# Editing a nanobody against a putative Leptospira hydrolase

The target is a putative hydrolase from Leptospira, or possibly one domain of it.

Target sequence: MLPYQSFVNQLSRDFDAIPDTSETKSGVIFPLFGSKETAEGIILTERAKHLKSHPGQISFPGGVMETSDPNLLVTALREWEEEMGVERTALDILGKLQGLHTRTGFHITPFLAKYDGDFTFSQNKDEVERIILLPFSDLWTRPFYAIQIPGREPNHFAYYFDLPDGLLWGATCEMILRFLKEHSPFDRSPQIVQPNLTKPPYLDPKSL

Starting nanobody, numbered sequentially along the chain: EVQLVESGGGLVQAGGSLRLSCVASGITYGLKNMAWYRQPPGNERDWVATILSFSDNYADSVKGRFTVSRDNAKNTLYLQMNSLEPEDTATYYCWDITYSIWGQGTLVTVSS

Folding the sequences together gives this model.
């Protein structure tokens, strides 16, 4: 669906750089799957349901930078191994994507990678409930919504996909949308809807 | 134990050429994600070039003059440097991106 050659040469490859910010630094792997020449989808995780932060949320594998990490790519690769049970050498690193500032004081740096292995992961059940394979076709066809979160800046929208595996939203959705906008022909406009919940995720697709 | 050893540095006149080598030992996964960096005297380390499975990429300052390549049979990464200028004077390092392993560096001095 997306040929690797159509976007890989546009990506930053200065992997040793660390963001100059006071925010908590984190790194994630943005793992693509598909054929040798064409990306067809994204590998994501469902967070374990007992976790205190974002239980059950769809997210990229990754985590917070530790003192022993020399850069955020090492952070992301270490977390990939811990969470997915797959060695980092199964990834072909494609590039570094633009970082995301969260409202909770995190800076997230995503590293785009190609995964050529099989899909029989040995995920760490303490952190990962299951592995999600998100085909790009779902991002083109599944319900896509935008809301204004109550009490936040006007014209600042939060975006949602109602996927078969669950609701895709938050920082993970934002990073995916930035990738699609910059590196794909993705051109969908979301349906603007009213929030129907007062707390995260602010939207229950079943009530639509 | 993975080790990277750079060689091929030296003194060269402006307009000249050098080829740097980075020989890897203890690598069982090949040289698929590698980079060259340089550290000019008294300055921070700057990115020069990256070679990945699908592509190579260069800093604007060296694009068109430098070429990265590899020979997996010899476990060796190369940096071909042409049309050298005094601003290219630096210690050059190879870097294994996958495990964040640096070589010890090789000095290149370009005289005017």
């Amino acid at each position: 669906m997306l040929p690797y050659q159509s976007f890989v040469n546009q990506l930053s490859r200065d992997f040793d750089a660390i963001p100059d910010t006071s925010e908590t630094k984190s790194g994630v792997i943005f793992p693509l799957f598909g054929s040798k020449e064409t990306a067809e989808g994204i590998i994501l995780t469902e967070r374990a349901k007992h976790l205190k932060s974002h239980p059950g949320q769809i997210s990229f594998p990754g985590g917070v930078m530790e003192t022993s990490d020399p850069n955020l790519l090492v952070t992301a690769l270490r977390e990939w191994e811990e969470e997915m049970g797959v060695e980092r050498t199964a990834l072909d690193i494609l590039g570094k994507l633009q970082g995301l500032h969260t409202r909770t004081g995190f800076h997230i740096t995503p590293f785009l990678a190609k995964y050529d292995g099989d899909f029989t992961f040995s995920q760490n059940k303490d952190e990962v409930e299951r592995i999600i394979l998100l085909p790009f076709s779902d991002l083109w066809t599944r319900p896509f919504y935008a809301i204004q979160i109550p009490g936040r800046e006007p014209n600042h929208f939060a975006y949602y996909f109602d996927l078969p595996d669950g609701l895709l939203w938050g920082a993970t959705c934002e990073m995916i949308l930035r990738f699609l906008k910059e590196h794909s022909p993705f051109d969908r406009s979301p349906q603007i809807v009213q929030p129907n919940l007062t707390k995260p995720p602010y939207l229950d697709p079943k009530s639509l | 134990e993975v080790q990277l050893v750079e060689s091929g540095g030296g003194l060269v006149q402006a307009g000249g050429s050098l080829r740097l080598s980075c020989v890897a030992s203890g690598i069982t996964y090949g040289l698929k994600n590698m980079a060259w960096y340089r550290q000019p005297p008294g300055n921070e380390r700057d990115w020069v070039a990256t070679i990945l499975s699908f592509s190579d990429n260069y800093a604007d300052s060296v694009k068109g003059r430098f070429t990265v390549s590899r020979d997996n049979a010899k476990n060796t990464l190369y940096l071909q440097m042409n049309s050298l200028e005094p601003e290219d004077t630096a210690t050059y390092y190879c870097w294994d991106i996958t495990y964040s392993i640096w070589g010890q560096g090789t000095l290149v001095t370009v005289s005017s």

All structures and binding outcomes here are model predictions, and experiments might show something different.

## 1. K32Y/I97E

The predicted effect of K32Y/I97E on binding was strongly detrimental, and the starting design remained the current lead. In CDR1, K32 had formed a salt bridge with target D92 and a hydrogen bond to the backbone of T89. In CDR3, I97 had rested against target F15. The mutant could not be placed reliably. Losing the positive charge and putting a carboxylate beside an aromatic ring were both plausible causes.

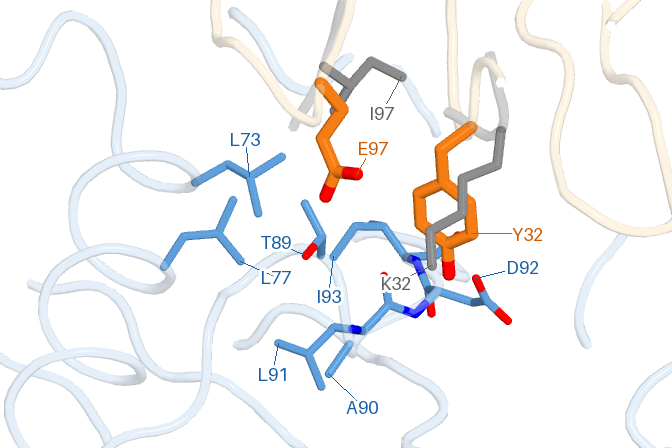
K32Y/I97E laid onto the earlier pose near target F15's neighbors, with old side chains in gray, new ones in orange and target residues, including L73, T89 and D92, in blue. In every panel, a dashed line is a polar contact in that particular model; the discussion ignores those that don't recur across predictions.

## 2. S53R/Y99S

Given S53R/Y99S, the mutant was expected to fall far short of the current lead. S53 in CDR2 had hydrogen-bonded to target D92, while Y99 in CDR3 had lain against the helical target residues R88 and T89. No dependable pose emerged. Arginine complements aspartate in charge but may have been too long here, and serine offered little of tyrosine's surface. Neither edit could be blamed alone.

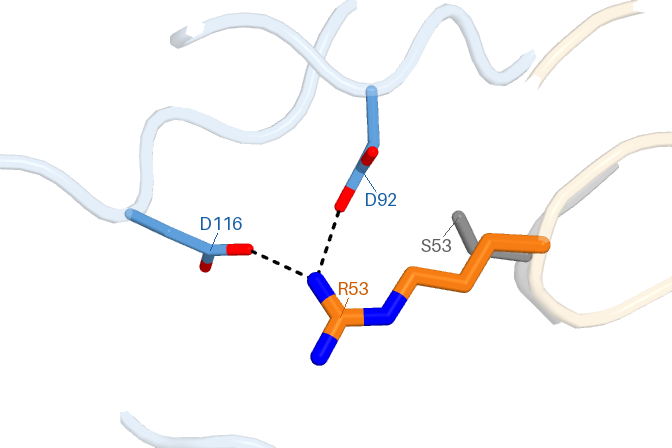
S53R with target D92 and D116.

## 3. Y99E

With Y99E, the binder was predicted to underperform the current lead. Glutamate might in principle have paired with target R88, but the mutant's position on the target became uncertain. Tyrosine's broad contact with R88 and T89 was apparently worth more than an opposite charge.

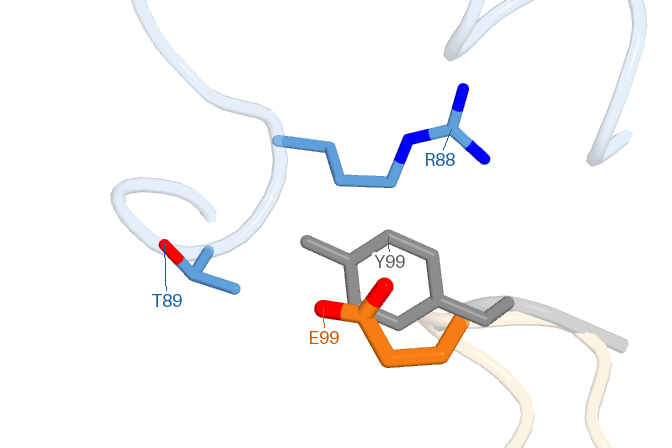
Y99E with target R88 and T89.

## 4. N33Y

N33Y produced much weaker predicted binding. N33 in CDR1 had sat against I93 on a target strand, and with tyrosine there was no trustworthy arrangement of the complex. The likeliest reading was that the large ring did not fit so close to the strand.

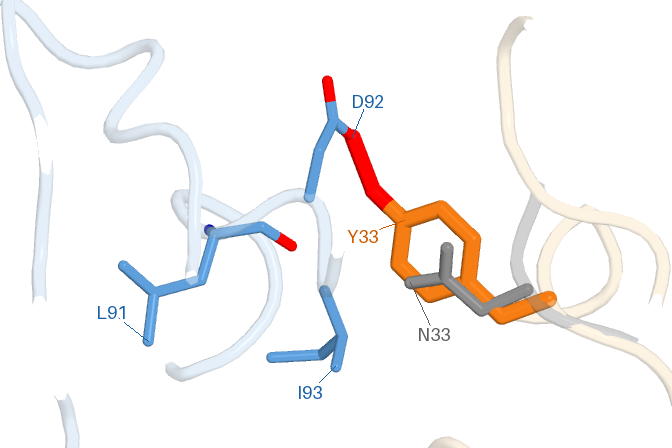
N33Y with target L91, D92 and I93.

## 5. D56T

The D56T mutant showed greatly improved predicted binding and became the current lead. D56 in CDR2 had only grazed target N9, and threonine made no consistent contact. Elsewhere, binder N57 gained a hydrogen bond to target R13, and binder S100 met target P70. The benefit may have been indirect, since the contacts at position 56 did not explain it.

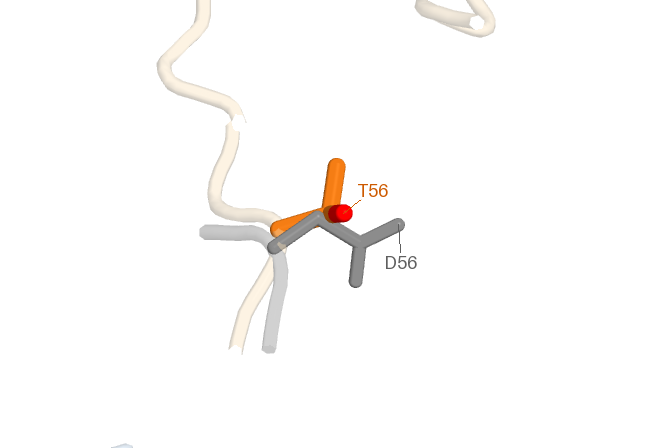
D56T, with no target residue near enough to be drawn.

## 6. F54H

Carrying F54H, the binder was predicted to bind less readily than the current lead. F54 in CDR2 had nestled against target Y4, L94 and K114, with its backbone hydrogen-bonded to Q5. The smaller, more polar histidine merely brushed D92 and K114, suggesting that this patch needed a larger, more hydrophobic ring. Framework Y37 gained hydrogen bonds to the target's D14–D16 loop, but the binder's N57 hydrogen bond and S100 contact disappeared.

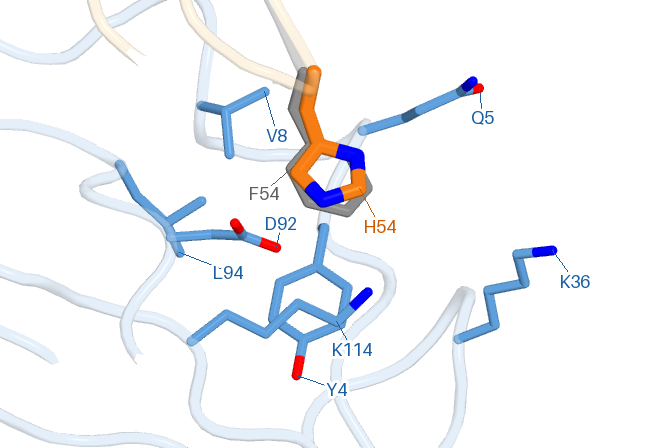
F54H with target residues including Y4, Q5, L94 and K114.

## 7. S53N

The predicted effect of S53N on binding was neutral, so the current lead kept its serine. Asparagine preserved both the hydrogen bond and the close contact with target D92. Either compact hydrogen-bond donor seemed able to serve this carboxylate.

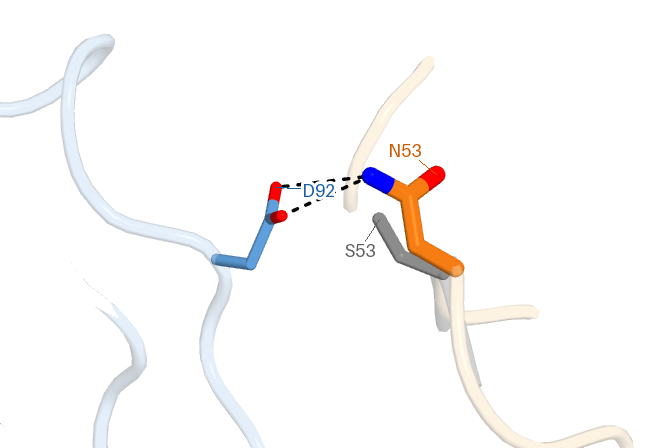
S53N with target D92.

## 8. L52F/S53N

Given L52F/S53N, the mutant was expected to bind far more weakly than the current lead. L52 in CDR2 had fitted against target R13 and F15, and S53 had bonded to D92, but the mutant had no reliable pose. Because S53N alone was tolerated, suspicion fell on L52F or its combination with asparagine. A rigid ring probably crowded a space that suited leucine.

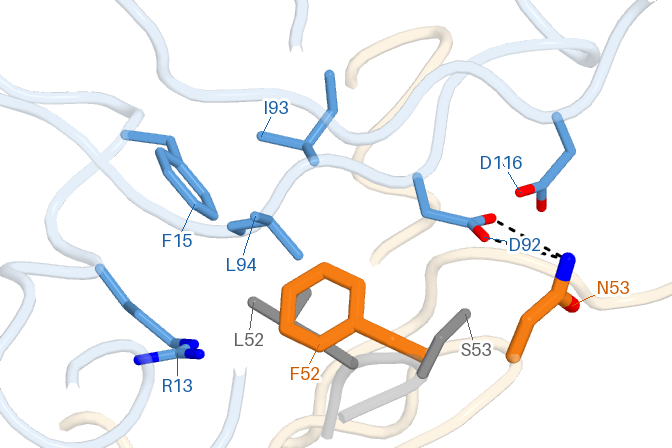
L52F/S53N with target residues including R13, F15, D92 and L94.

## 9. T50R

With T50R, the binder was predicted to underperform the current lead by a wide margin. T50 in CDR2 had lain against target R13, and the mutant could not be positioned with confidence. A long, positive side chain beside another arginine could have brought both crowding and repulsion.

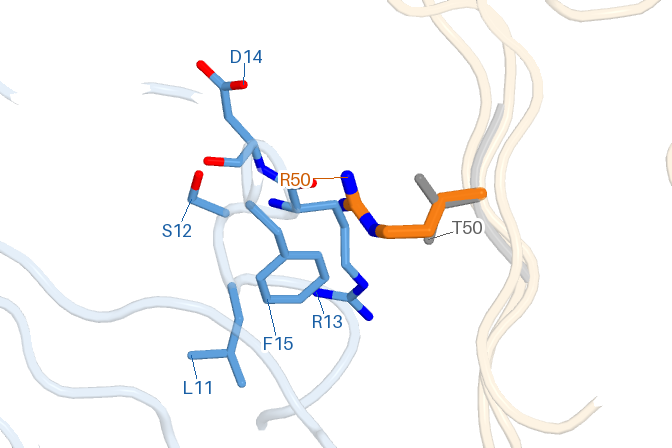
T50R laid onto the earlier pose, with target residues L11 through F15.

## 10. F54Y

F54Y produced tighter predicted binding, and this mutant became the current lead. Tyrosine kept phenylalanine's contacts with target Y4, L94 and K114, reached V8 and D92, and hydrogen-bonded to the backbone of K36. Unlike histidine, it retained the full benzene ring, and its hydroxyl probably added a polar anchor at the edge of the patch.

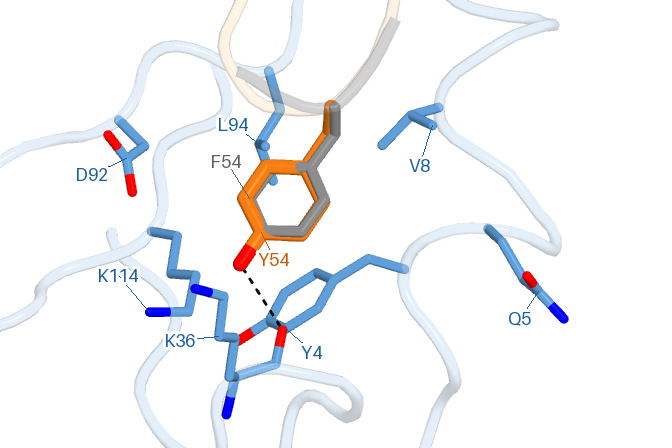
F54Y with target residues including Y4, V8, K36, L94 and K114.

## 11. N57D/W95F

The N57D/W95F mutant showed reduced predicted binding. In CDR2, aspartate replaced N57's hydrogen bond to target R13 with a salt bridge. In CDR3, phenylalanine failed to maintain W95's contacts with target F15 and D16. Binder N33 gained a hydrogen bond to the target's I93 backbone, but binder K32, Y54 and S100 lost contacts with target L91, D92 and P70, respectively. Shrinking the tryptophan was a plausible cause, though neither edit was tested alone.

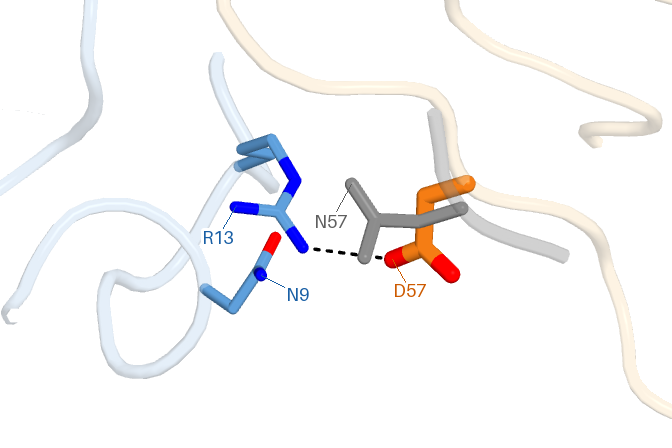
N57D with target N9 and R13.

## 12. N57G/I97L

Carrying N57G/I97L, the binder was predicted to bind more readily, and it took over as the current lead. Glycine gave up N57's hydrogen bond and scarcely reached target R13. Leucine kept I97's contact with target F15 and extended to L73, a reasonable match for these hydrophobic residues. Framework Y37 also gained hydrogen bonds to target D14 and the backbone of F15 and D16, while binder S100 left target P70.

Both edits were carried forward, with the credit undivided. The Y37 bonds had also appeared in the F54H mutant, so they alone did not guarantee a gain.

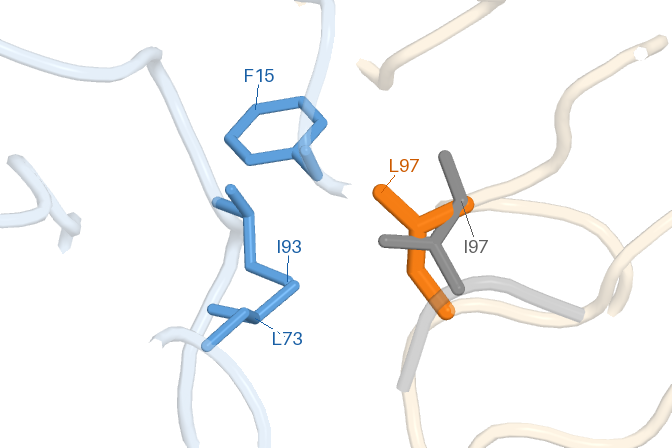
I97L with target F15, L73 and I93.

## 13. S55D

The predicted effect of S55D on binding was detrimental. S55 in CDR2 had touched target V8 and hydrogen-bonded to R13. Aspartate kept the V8 contact, added N9 and formed a salt bridge with R13, so the contacts did not explain the loss. One possibility was that stripping water from a carboxylate beside valine cost more than the ion pair returned.

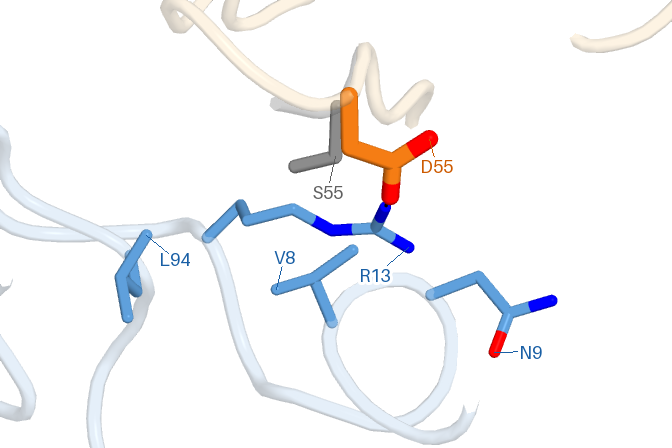
S55D with target V8, N9, R13 and L94.

## 14. L97R

Given L97R, the mutant was expected to fall well below the current lead in binding. Arginine still touched target F15 but lost L73, hydrogen-bonding instead to S12 and the backbone of I93. The whole binder shifted. Its N33 and W47 found new contacts, but K32 lost its salt bridge with target D92, and Y37 lost its bonds to target D14 and F15. A long, charged side chain seemed to disrupt this hydrophobic spot.

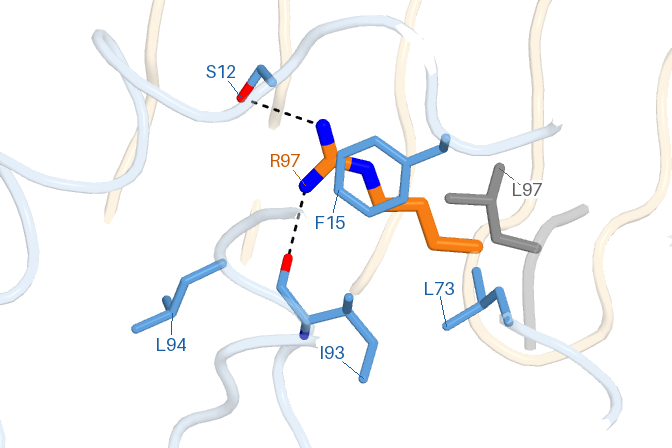
L97R with target residues including S12, F15, L73 and I93.

## 15. Y54D

With Y54D, the binder was predicted to underperform the current lead. Aspartate formed a salt bridge with target K114 but gave up tyrosine's contacts with Y4, V8 and L94 and its hydrogen bonds to Q5 and K36. Nearby, binder L52 lost target F15, and binder S55 lost target V8. Together with F54H and F54Y, this suggested that filling the patch mattered more than pairing with its lysine.

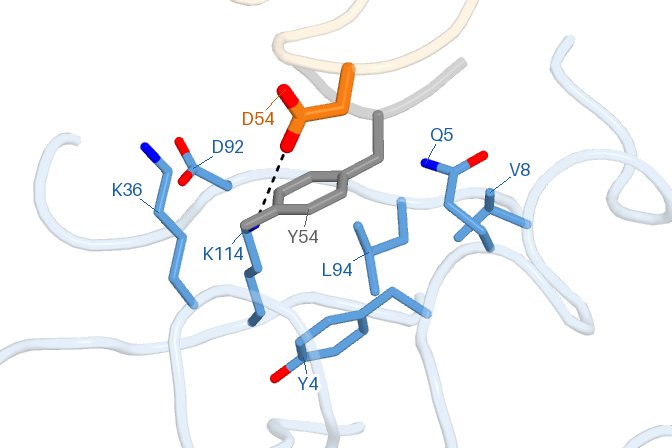
Y54D with target residues including Y4, V8, K36, L94 and K114.

## 16. T56Y

T56Y left predicted binding essentially unaltered, and the current lead kept threonine. By this stage, binder residue 56 hydrogen-bonded to target R13 through its backbone, and tyrosine did the same. A main-chain contact would be expected to tolerate different side chains, and the ring added no contact of its own.

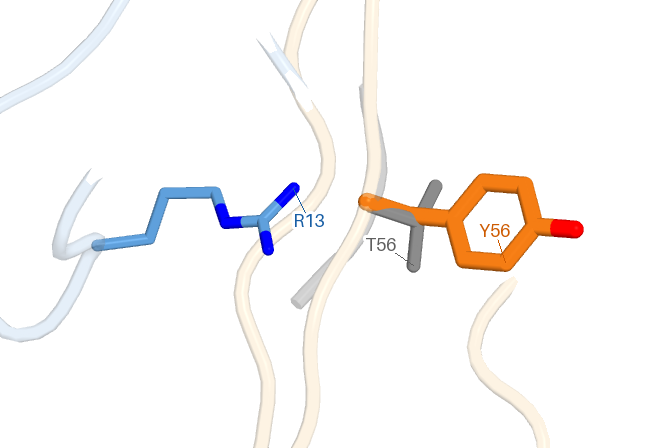
T56Y with target R13.

## 17. T56D

The T56D mutant showed about the same predicted binding as the current lead and was not adopted. The backbone bond to target R13 persisted, while binder N33 gained a hydrogen bond to the target's I93 backbone and binder T98 met target T89.

This edit reversed D56T without erasing its large predicted gain, so aspartate was not inherently unsuitable here. The intervening edits may have changed the position's role, but the earlier gain remained unexplained.

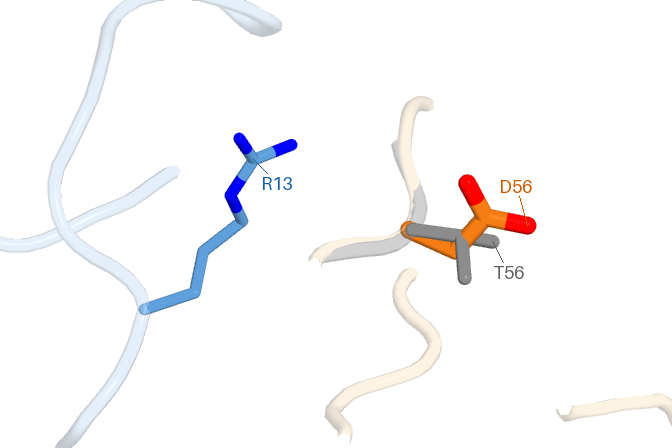
T56D with target R13.

## 18. Y99F

Carrying Y99F, the binder was predicted to bind as before, and the current lead stood. Phenylalanine kept tyrosine's contacts with target R88 and T89, and the extra N33 and T98 contacts of the previous mutant reappeared. Set beside Y99E, this suggested that the ring did the work and the hydroxyl was dispensable.

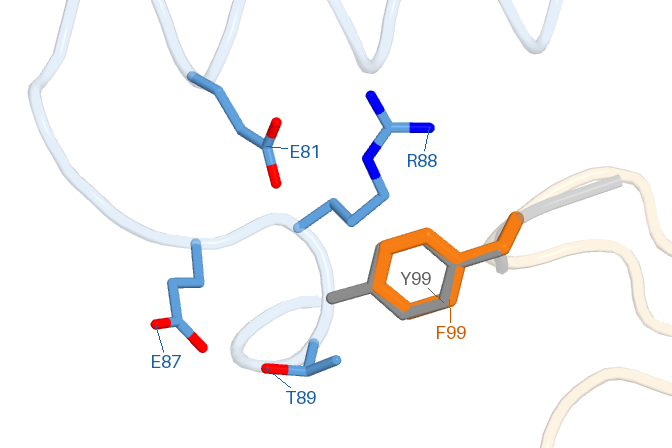
Y99F with target E81, E87, R88 and T89.

## The final design and what this target wants

The best design overall was the mutant from step 12, carrying F54Y/D56T/N57G/I97L. It had a confidently modelled interface and was predicted to bind far better than the start.

Final nanobody sequence: EVQLVESGGGLVQAGGSLRLSCVASGITYGLKNMAWYRQPPGNERDWVATILSYSTGYADSVKGRFTVSRDNAKNTLYLQMNSLEPEDTATYYCWDLTYSIWGQGTLVTVSS

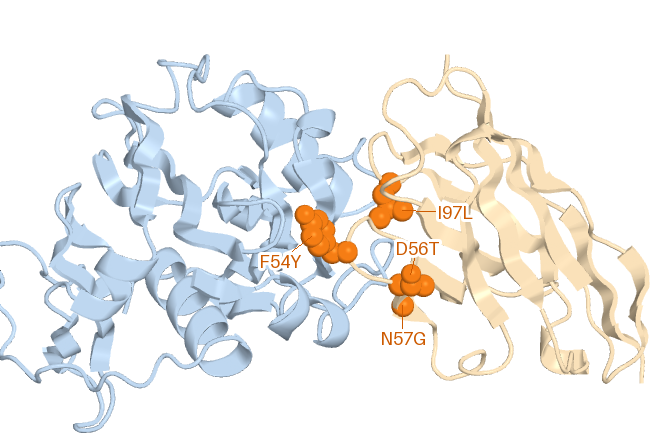
The whole final complex, with the target in pale blue, the binder in pale orange and side chains that differ from the start as orange spheres.

The predictions favored large aromatic rings at two binder positions. At 54, tyrosine did best, covering target Y4, V8, L94 and K114 while bonding to the K36 backbone. At 99, either tyrosine or phenylalanine served against target R88 and T89.

Around target F15, they favored hydrophobic side chains of the right size: leucine at binder 52 and 97, with W95 alongside, although the evidence for W95 and for leucine over isoleucine came from paired edits. Binder Y37, R45, W47 and W102, all in the framework, also engaged the target's R13–D16 loop but were never varied.

Compact polar residues were favored elsewhere: N33 against target I93, T50 and S55 beside target R13, and serine or asparagine at 53 for target D92. Binder K32 supplied the salt bridge to D92, though it was never changed alone. Position 56 ultimately accepted threonine, tyrosine or aspartate, and 57 could do without a side chain.

The predictions argued against extra bulk at binder 33, 50 and probably 52, and against charge at 54, 55, 97 and 99. Every mutant that introduced a salt bridge to target R13 or K114 was predicted to bind more weakly, so close fit appeared a better guide on this surface than matching opposite charges.